Target, a nuclear transport factor 2 family protein from an Acidobacteriota bacterium: MDSTVAALYDVISGPAGKRDWDRFRSLFIPGARLIPTGPRPTGEVGSRVLTIEDYVQRAGAAFEKQGFFEREASRRLERFGNIAHIFSTYESRHAKDDAKPFQRGINSIQLMNDGKRWWVVTIFWQGEDEKNPLPAEYLRTRN

Starting design, an 85-residue helical minibinder: MMTRLDILKFMYDVFKEAKDRGAEGFKNARKKFKELIKKLESEGADEDVVKEIEDLSSFFFMEFALFPDETIKELEELIKELESQ

A model of the two together, with the target as the first chain:
């Protein structure tokens, strides 16, 4: 499980340029979804439901324009048999050595184990903002 | 003093220009938002208004990075709706 989540953060991280999108795709089950969530200009909260290829196209274009480095600062894990859920606290930087991230938030990551490895089923995330500051419990890994 | 509509029009113009200019456009957009915040603070703008702009700026840069066309379209529609009031 740790290697799958580490690969998620590693594969999207880098200077401006193309990522190893075949490596990215290999982490997910068929039909996986990526779901950014947050307030819209109207003030309403909304989500966008992306396929893996939707994300590859959109994030790929963004990463070609500007460096992006994302790391896990802490996590909370729940597991039962072949399913798991991680509230993964992320920090994002445009340059690896930036002293301060330009954003933080929570990746809610669902995973399944098929008996051989862990696969990503869903990543559902929201960025920190003034109305939703990161609670202290999500800044430290428990256990 | 800028109204909510003025702020939305400013955001629309900034992001429309940024979309056409790649990485340089993103850097320019960040600079323009920081300059607007500084200007509003120096003019004694309501703290709640400044906070709203800061929150919108943080969210919009993440949204615009992945959804540039959709962000611009939503701003345009919101501006039109407010102008019809």
């Amino acid at each position: 499980m740790d290697s799958t989540v580490a690969a998620l953060y590693d594969v999207i991280s880098g200077p401006a340029g193309k990522r190893d999108w075949d490596r990215f795709r290999s982490l997910f089950i068929p039909g996986a979804r990526l779901i950014p969530t947050g307030p819209r200009p109207t003030g309403e909260v909304g989500s966008r439901v992306l396929t893996i290829e939707d994300y590859v196209q959109r994030a790929g274009a963004a990463f070609e324009k500007q460096g992006f480095f994302e790391r896990e600062a802490s996590r909370r894990l729940e597991r039962f048999g072949n399913i798991a859920h991680i509230f993964s606290t992320y920090e994002s930087r445009h340059a690896k050595d930036d002293a301060k991230p330009f954003q933080r938030g929570i990746n809610s990551i669902q995973l399944m184990n098929d008996g051989k490895r862990w696969w990503v089923v869903t990543i559902f995330w929201q960025g920190e903002d003034e109305k939703n500051p990161l609670p202290a419990e999500y800044l430290r890994t428990r256990n | 003093m800028m109204t909510r509509l003025d702020i939305l029009k400013f955001m629309y113009d900034v992001f429309k220009e940024a979309k056409d200019r790649g990485a340089e456009g993103f850097k320019n957009a960040r600079k323009k938002f920081k300059e607007l915040i500084k200007k509003l603070e120096s003019e004694g703008a309501d703290e709640d208004v400044v906070k709203e702009i800061e929150d919108l700026s943080s969210f919009f840069f993440m949204e615009f990075a992945l959804f540039p066309d959709e962000t611009i379209k939503e701003l345009e529609e919101l501006i039109k709706e407010l102008e019809s009031q």

The target site included a protein surface of mixed chemistry: a nonpolar stretch around Ala59, Ala62 and Phe63, three arginines (Arg40, Arg48 and Arg58), a loop bearing Pro41, and an acidic loop at Glu128 to Glu130. The starting binder met it mainly through helix 3. All structures and changes in binding described here were computed, not measured.

## Variant 1

Against the starting design, Lys51→Ile + Glu74→Ala lost on predicted binding. In binder helix 3, Lys51 had rested against target Glu130, and Glu74 had formed salt bridges with target Arg40 and Arg48. The variant could not be placed reliably on the target. Removing complementary charges was a plausible cause, though either mutation could have been responsible.

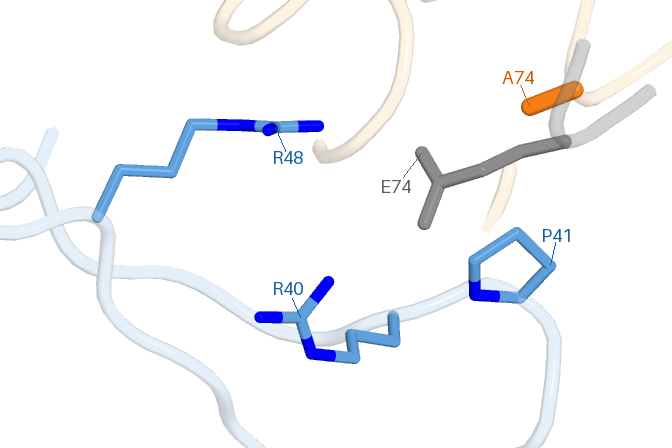
Glu74→Ala near target Arg40, Pro41 and Arg48, with the old side chain gray, the new one orange and target residues blue. Throughout, dashed lines are the polar contacts of just the one model drawn; a bond that most other predictions lack is treated as absent in the text.

## Variant 2

With Tyr12→Phe + Leu66→Phe in place, the binder was predicted to roughly match the starting design, which was retained. Leu66, in binder helix 3, had contacted target Arg58 and Ala59; the larger ring also reached Tyr55, Ala62 and Phe63. Losses at target His94 and Pro36 may have offset this. Binder position 12, in helix 1, had no lasting contact either way.

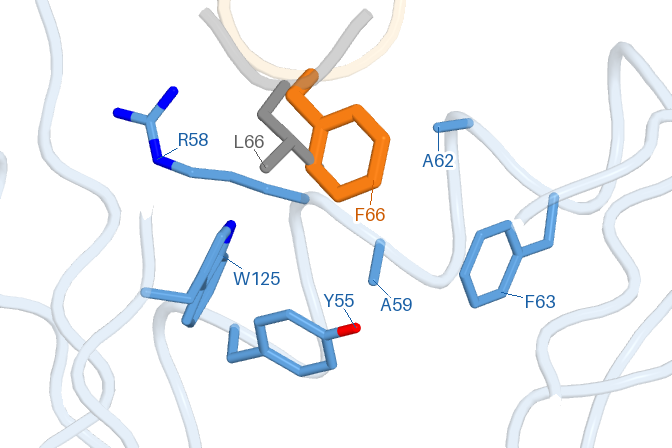
Leu66→Phe among target Tyr55, Arg58, Ala59, Ala62, Phe63 and Trp125.

## Variant 3

For Met11→Arg + Glu17→Asp, predicted binding was higher, and this became the working design. Neither helix 1 position had engaged the target steadily, and afterwards Arg11 only grazed target Pro41. Binder Leu75 gained packing against that proline, while hydrogen bonds from binder Arg4 and Arg30 disappeared. These contacts did not readily explain the gain.

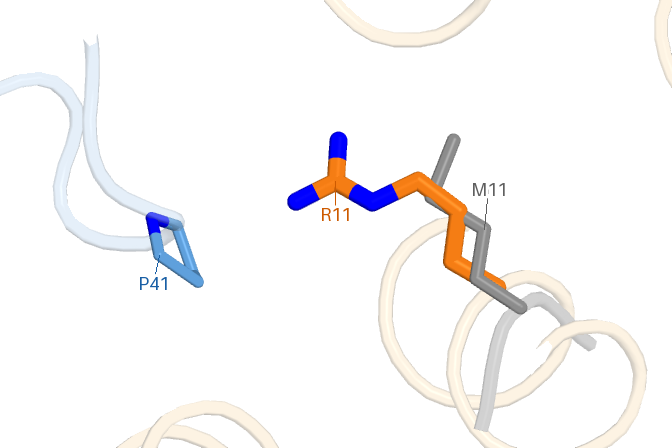
Met11→Arg beside target Pro41.

## Variant 4

The Phe60→Trp + Ala65→Met mutant looked like a wash in the predictions and was not kept. Both helix 3 side chains reached further: Trp60 added target Arg40 to the existing Pro41 contact, and Met65 lay against target Ala62 and Phe63, where alanine had only brushed Ala62. The extra contact brought no evident benefit.

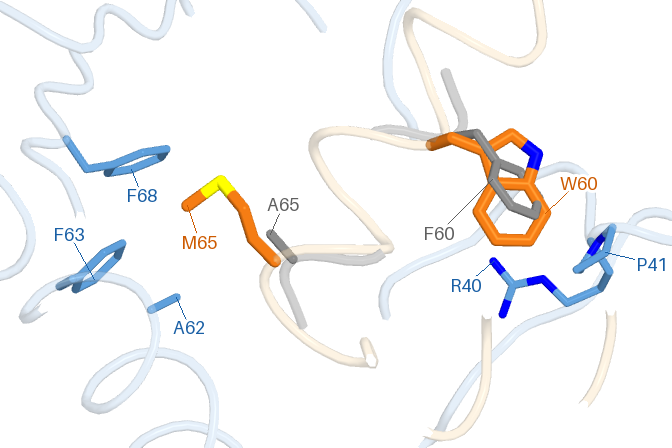
Phe60→Trp + Ala65→Met with target Arg40, Pro41, Ala62, Phe63 and Phe68.

## Variant 5

In terms of predicted binding, Phe59→Glu + Leu66→Met was neither a gain nor a loss, so the working design stayed. Glu59 gave up the ring's packing against target Gly38 and Pro39. Met66 preserved leucine's contacts, including a backbone hydrogen bond to target Arg58, and added target Tyr55. Either binder Phe59 contributed little here or the two changes cancelled.

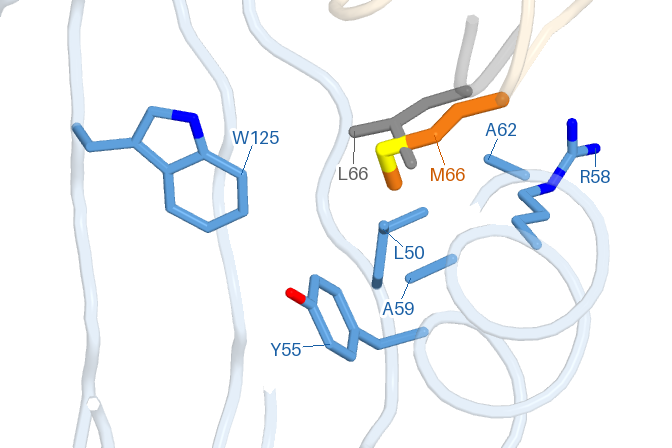
Leu66→Met among target Leu50, Tyr55, Arg58, Ala59, Ala62 and Trp125.

## Variant 6

With Glu74→Tyr + Leu75→Trp on the binder, computed affinity decreased relative to the working design. Both helix 3 residues had touched target Pro41, and Glu74 had paired with target Arg48. No dependable bound structure emerged. The two large rings may have crowded the proline loop, and tyrosine could not replace the negative charge.

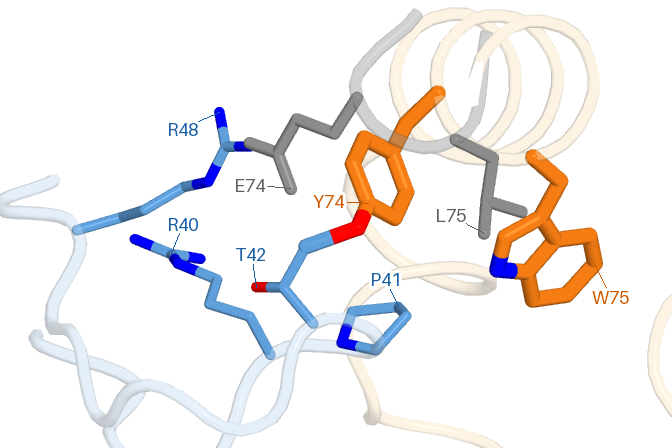
Glu74→Tyr + Leu75→Trp near target Arg40, Pro41, Thr42 and Arg48.

## Variant 7

Against the working design, Ser58→Gly + Pro68→Gly won on predicted binding by a wide margin, and both were carried forward. Neither helix 3 position had held a steady contact, and afterwards Gly58 merely skimmed target Phe102 and Gln103.

The larger change was at binder Phe61, which gained packing against target Ala62, Phe63 and Gln66, while its neighbours lost contacts with target Gly38, Pro41 and Gln103. Removing a side chain and a backbone-constraining proline may have let the helix settle differently, seating that ring more fully. Neither mutation was tested alone.

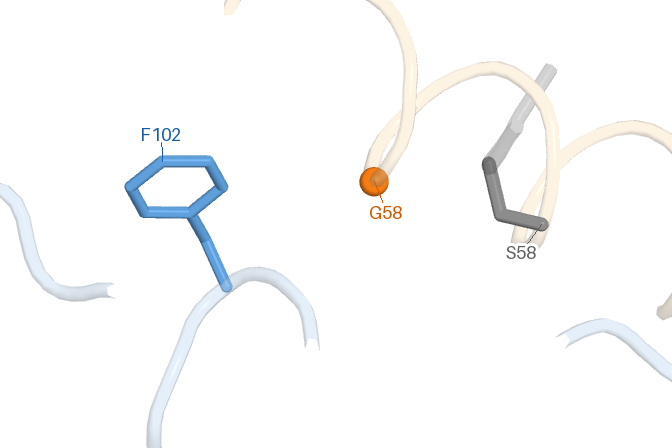
Ser58→Gly beside target Phe102.

## Variant 8

With Lys27→Asp + Glu70→Lys in place, the binder was predicted to underperform the working design. Glu70, in helix 3, had formed salt bridges with target Arg48 and Arg58. Lysine still touched Arg48 but lost both bridges, and a positive charge near two arginines was probably unfavourable. In binder helix 2, Asp27 also lost a light contact with target Gln66.

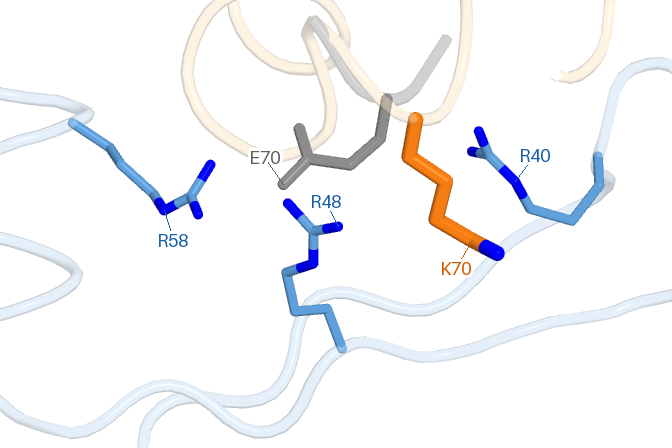
Glu70→Lys near target Arg40, Arg48 and Arg58.

## Variant 9

For Arg11→Met + Thr71→Ala, predicted binding was far lower, and the model found no trustworthy placement. Binder Arg11 and Thr71, from helices 1 and 3, had each made only glancing contact with target Pro41, too little to explain so large a drop.

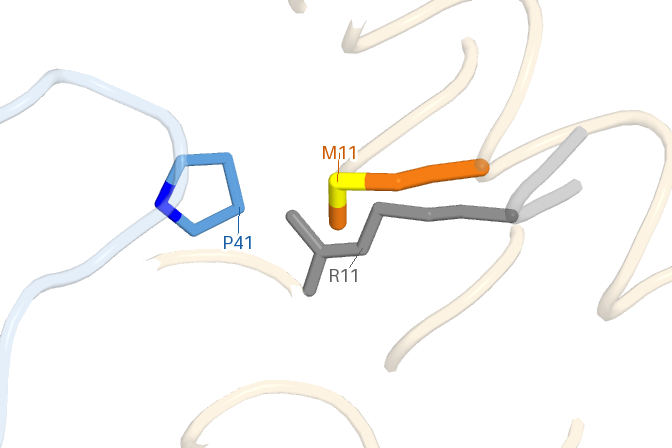
Arg11→Met beside target Pro41.

## Variant 10

As modelled, the Leu8→Ile + Thr71→Lys mutant looked like a step backward. Lys71 pressed against target Pro41 more fully than threonine had, while Ile8, in binder helix 1, lost leucine's faint contact with it. Binder Asp55 also no longer sat close to the like charge of target Asp129. These changes left the decline unexplained.

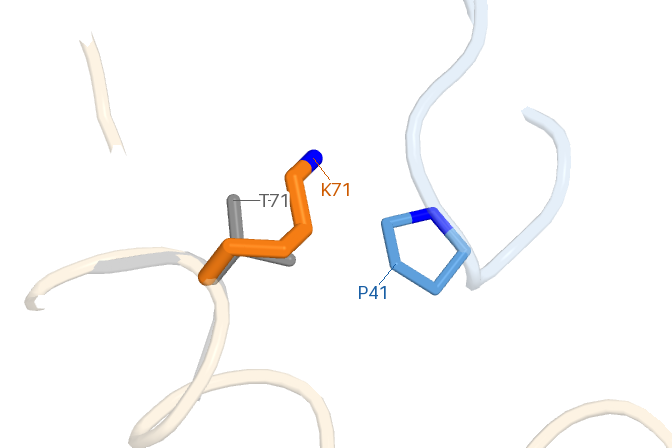
Thr71→Lys beside target Pro41.

## Variant 11

In terms of predicted binding, Phe61→Leu + Ser84→Ala was a step down from the working design. Binder Phe61 had nestled among target Ala62, Phe63, Gln66, Phe68, His94 and Phe102, whereas leucine reached only Ala62. Binder position 84 had no steady contact in either form, so the likelier cause was leucine underfilling an aromatic-rich pocket.

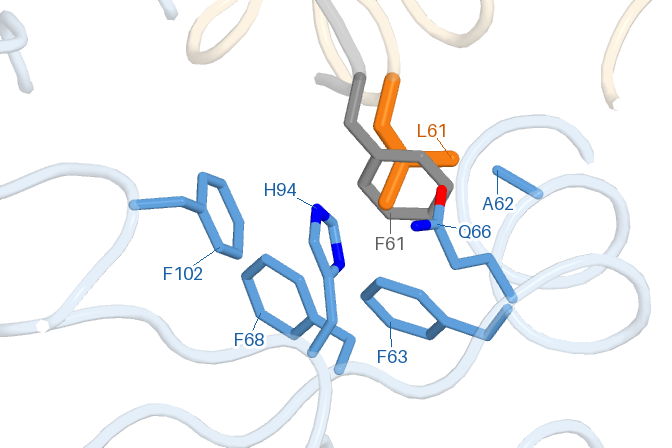
Phe61→Leu among target Ala62, Phe63, Gln66, Phe68, His94 and Phe102.

## Variant 12

With Phe26→Asp + Glu74→Phe on the binder, computed affinity fell sharply. Phe26, in helix 2, had lain against target Lys65 and Gln66; aspartate only grazed Gln66 and His94. Phe74 contacted target Pro41 and Thr42 but forfeited glutamate's salt bridge to Arg40. Both the lost ring and the lost charge pair could have mattered.

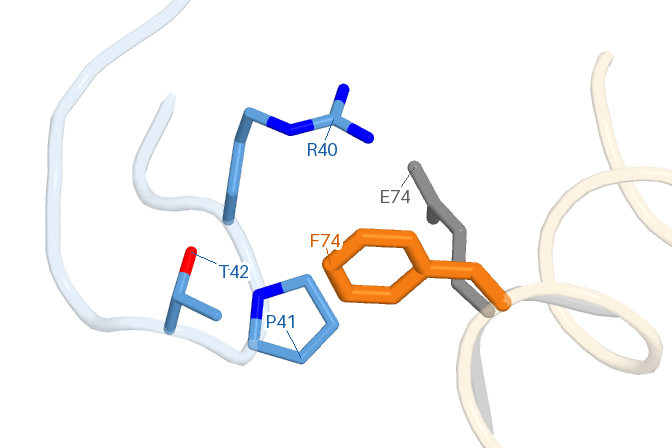
Glu74→Phe with target Arg40, Pro41 and Thr42.

## Variant 13

Against the working design, Arg11→Val + Phe67→Gln roughly tied on predicted binding and was not adopted. Val11 brushed target Pro41 as arginine had, suggesting that a charge there was dispensable. In helix 3, Gln67 kept the ring's contact with target Arg48 but lost Pro36 and Leu50. New interactions, including a salt bridge from binder Glu63 to target Arg40, may have compensated.

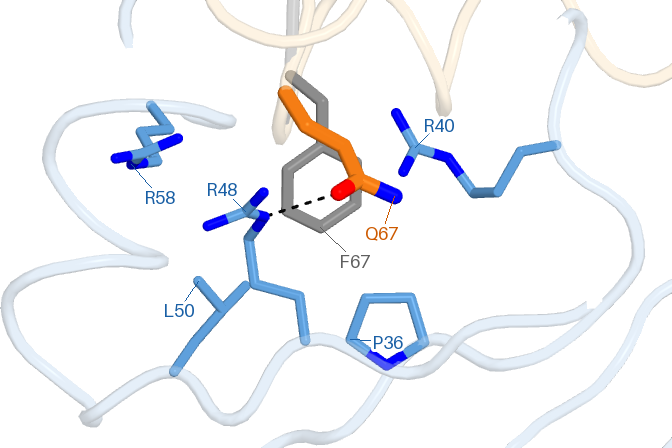
Phe67→Gln near target Pro36, Arg48 and Leu50.

## Variant 14

With Asp55→Asn + Phe61→Tyr in place, the binder was predicted to fall far short of the working design. Tyr61 retained target Phe68, His94 and Phe102 but lost Ala62, Phe63 and Gln66, suggesting that the hydroxyl fitted the pocket poorly. Asn55, also in helix 3, removed a like-charge pairing with target Asp129 but lost a hydrogen bond to the target's Glu130 backbone, which may have contributed.

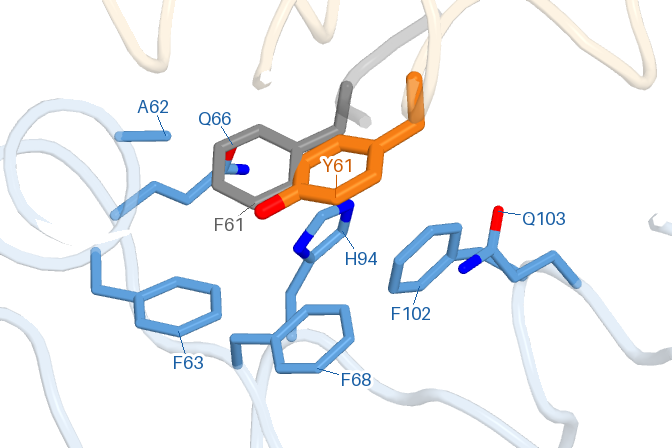
Phe61→Tyr among target Ala62, Phe63, Gln66, Phe68, His94 and Phe102.

## Variant 15

For Ala23→Gly + Leu75→Glu, expected binding was lower. Without its methyl group, binder position 23 in helix 2 scarcely reached target Lys65, against which it had packed. Glu75 still touched target Pro41, although a carboxylate presumably suited that nonpolar ring less well than leucine had.

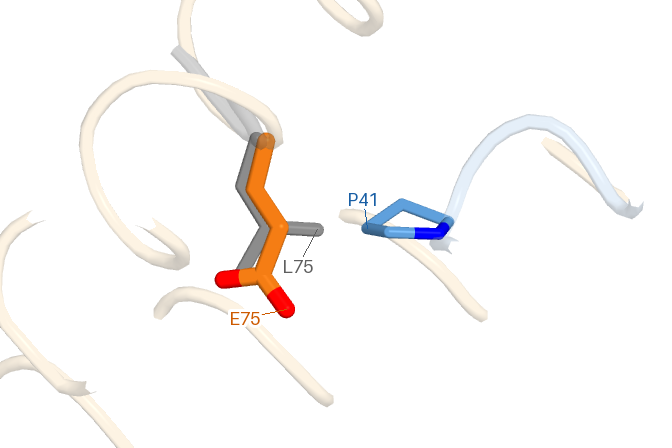
Leu75→Glu beside target Pro41.

## Variant 16

The Phe67→Gln + Leu78→Ser mutant looked about even with the working design in the predictions and was set aside. Gln67 traded packing against target Pro36 and Leu50 for a hydrogen bond to Arg48. Ser78, late in helix 3, loosened leucine's contact with target Pro41 and Thr42. Neither hydrophobic side chain appeared essential, though gains elsewhere, such as binder Phe26 against target Ala62, may have helped.

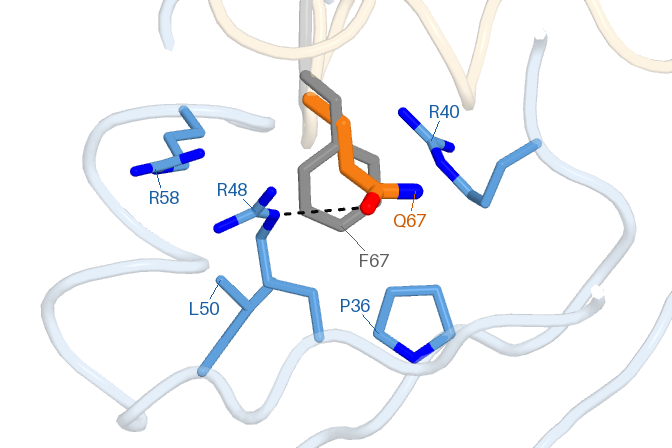
Phe67→Gln with target Pro36, Arg40, Arg48, Leu50 and Arg58.

## Variant 17

In terms of predicted binding, Phe26→Lys + Gly58→Ser was a large step backward. Lys26 hydrogen-bonded to target Gln66 in place of the ring's packing against Lys65 and Gln66. The restored Ser58 met target Asp129, and binder Phe61 lost target Ala62 and Phe63. This fitted the idea that Gly58 helped seat Phe61, although the loss of binder Phe26 could also have caused the drop.

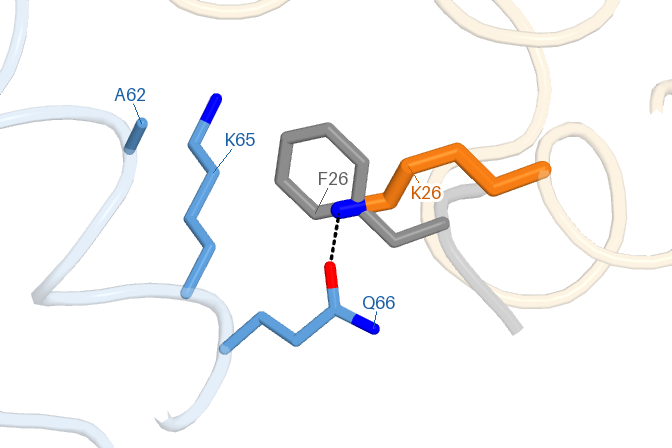
Phe26→Lys near target Ala62, Lys65 and Gln66.

## The final design

The best design carried Met11→Arg + Glu17→Asp + Ser58→Gly + Pro68→Gly: MMTRLDILKFRYDVFKDAKDRGAEGFKNARKKFKELIKKLESEGADEDVVKEIEDLSGFFFMEFALFGDETIKELEELIKELESQ

It was predicted to bind far better than the starting design, and its interface was modelled with confidence.

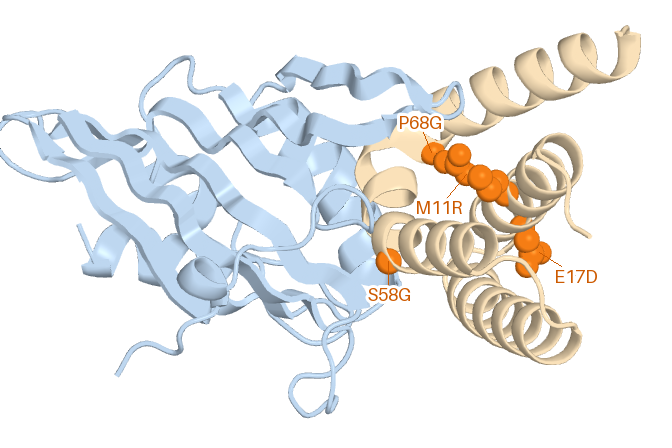
The final complex, with the target pale blue, the binder pale orange and side chains that differ from the start as orange spheres.

## What the target wanted

Because mutations came in pairs, preferences at single positions remained inferences. The predictions favoured phenylalanine at binder position 61, in the pocket lined by target Phe63, Phe68, His94 and Phe102, together with glycines at binder positions 58 and 68. They also favoured glutamates at binder positions 70 and 74 facing the target's arginines, binder Ala23 and Phe26 along target Lys65 and Gln66, and binder Leu75 against target Pro41.

Other binder positions appeared more forgiving. Position 66 accepted leucine, methionine or phenylalanine in the earlier designs, 67 accepted glutamine, and 78 serine. The predictions argued against leucine or tyrosine at 61, a charged residue at 26, replacing either interface glutamate at 70 and 74, and tryptophan or glutamate at 75. Both variants that replaced binder Thr71 also fared worse, so the predictions favoured keeping it despite its light contact.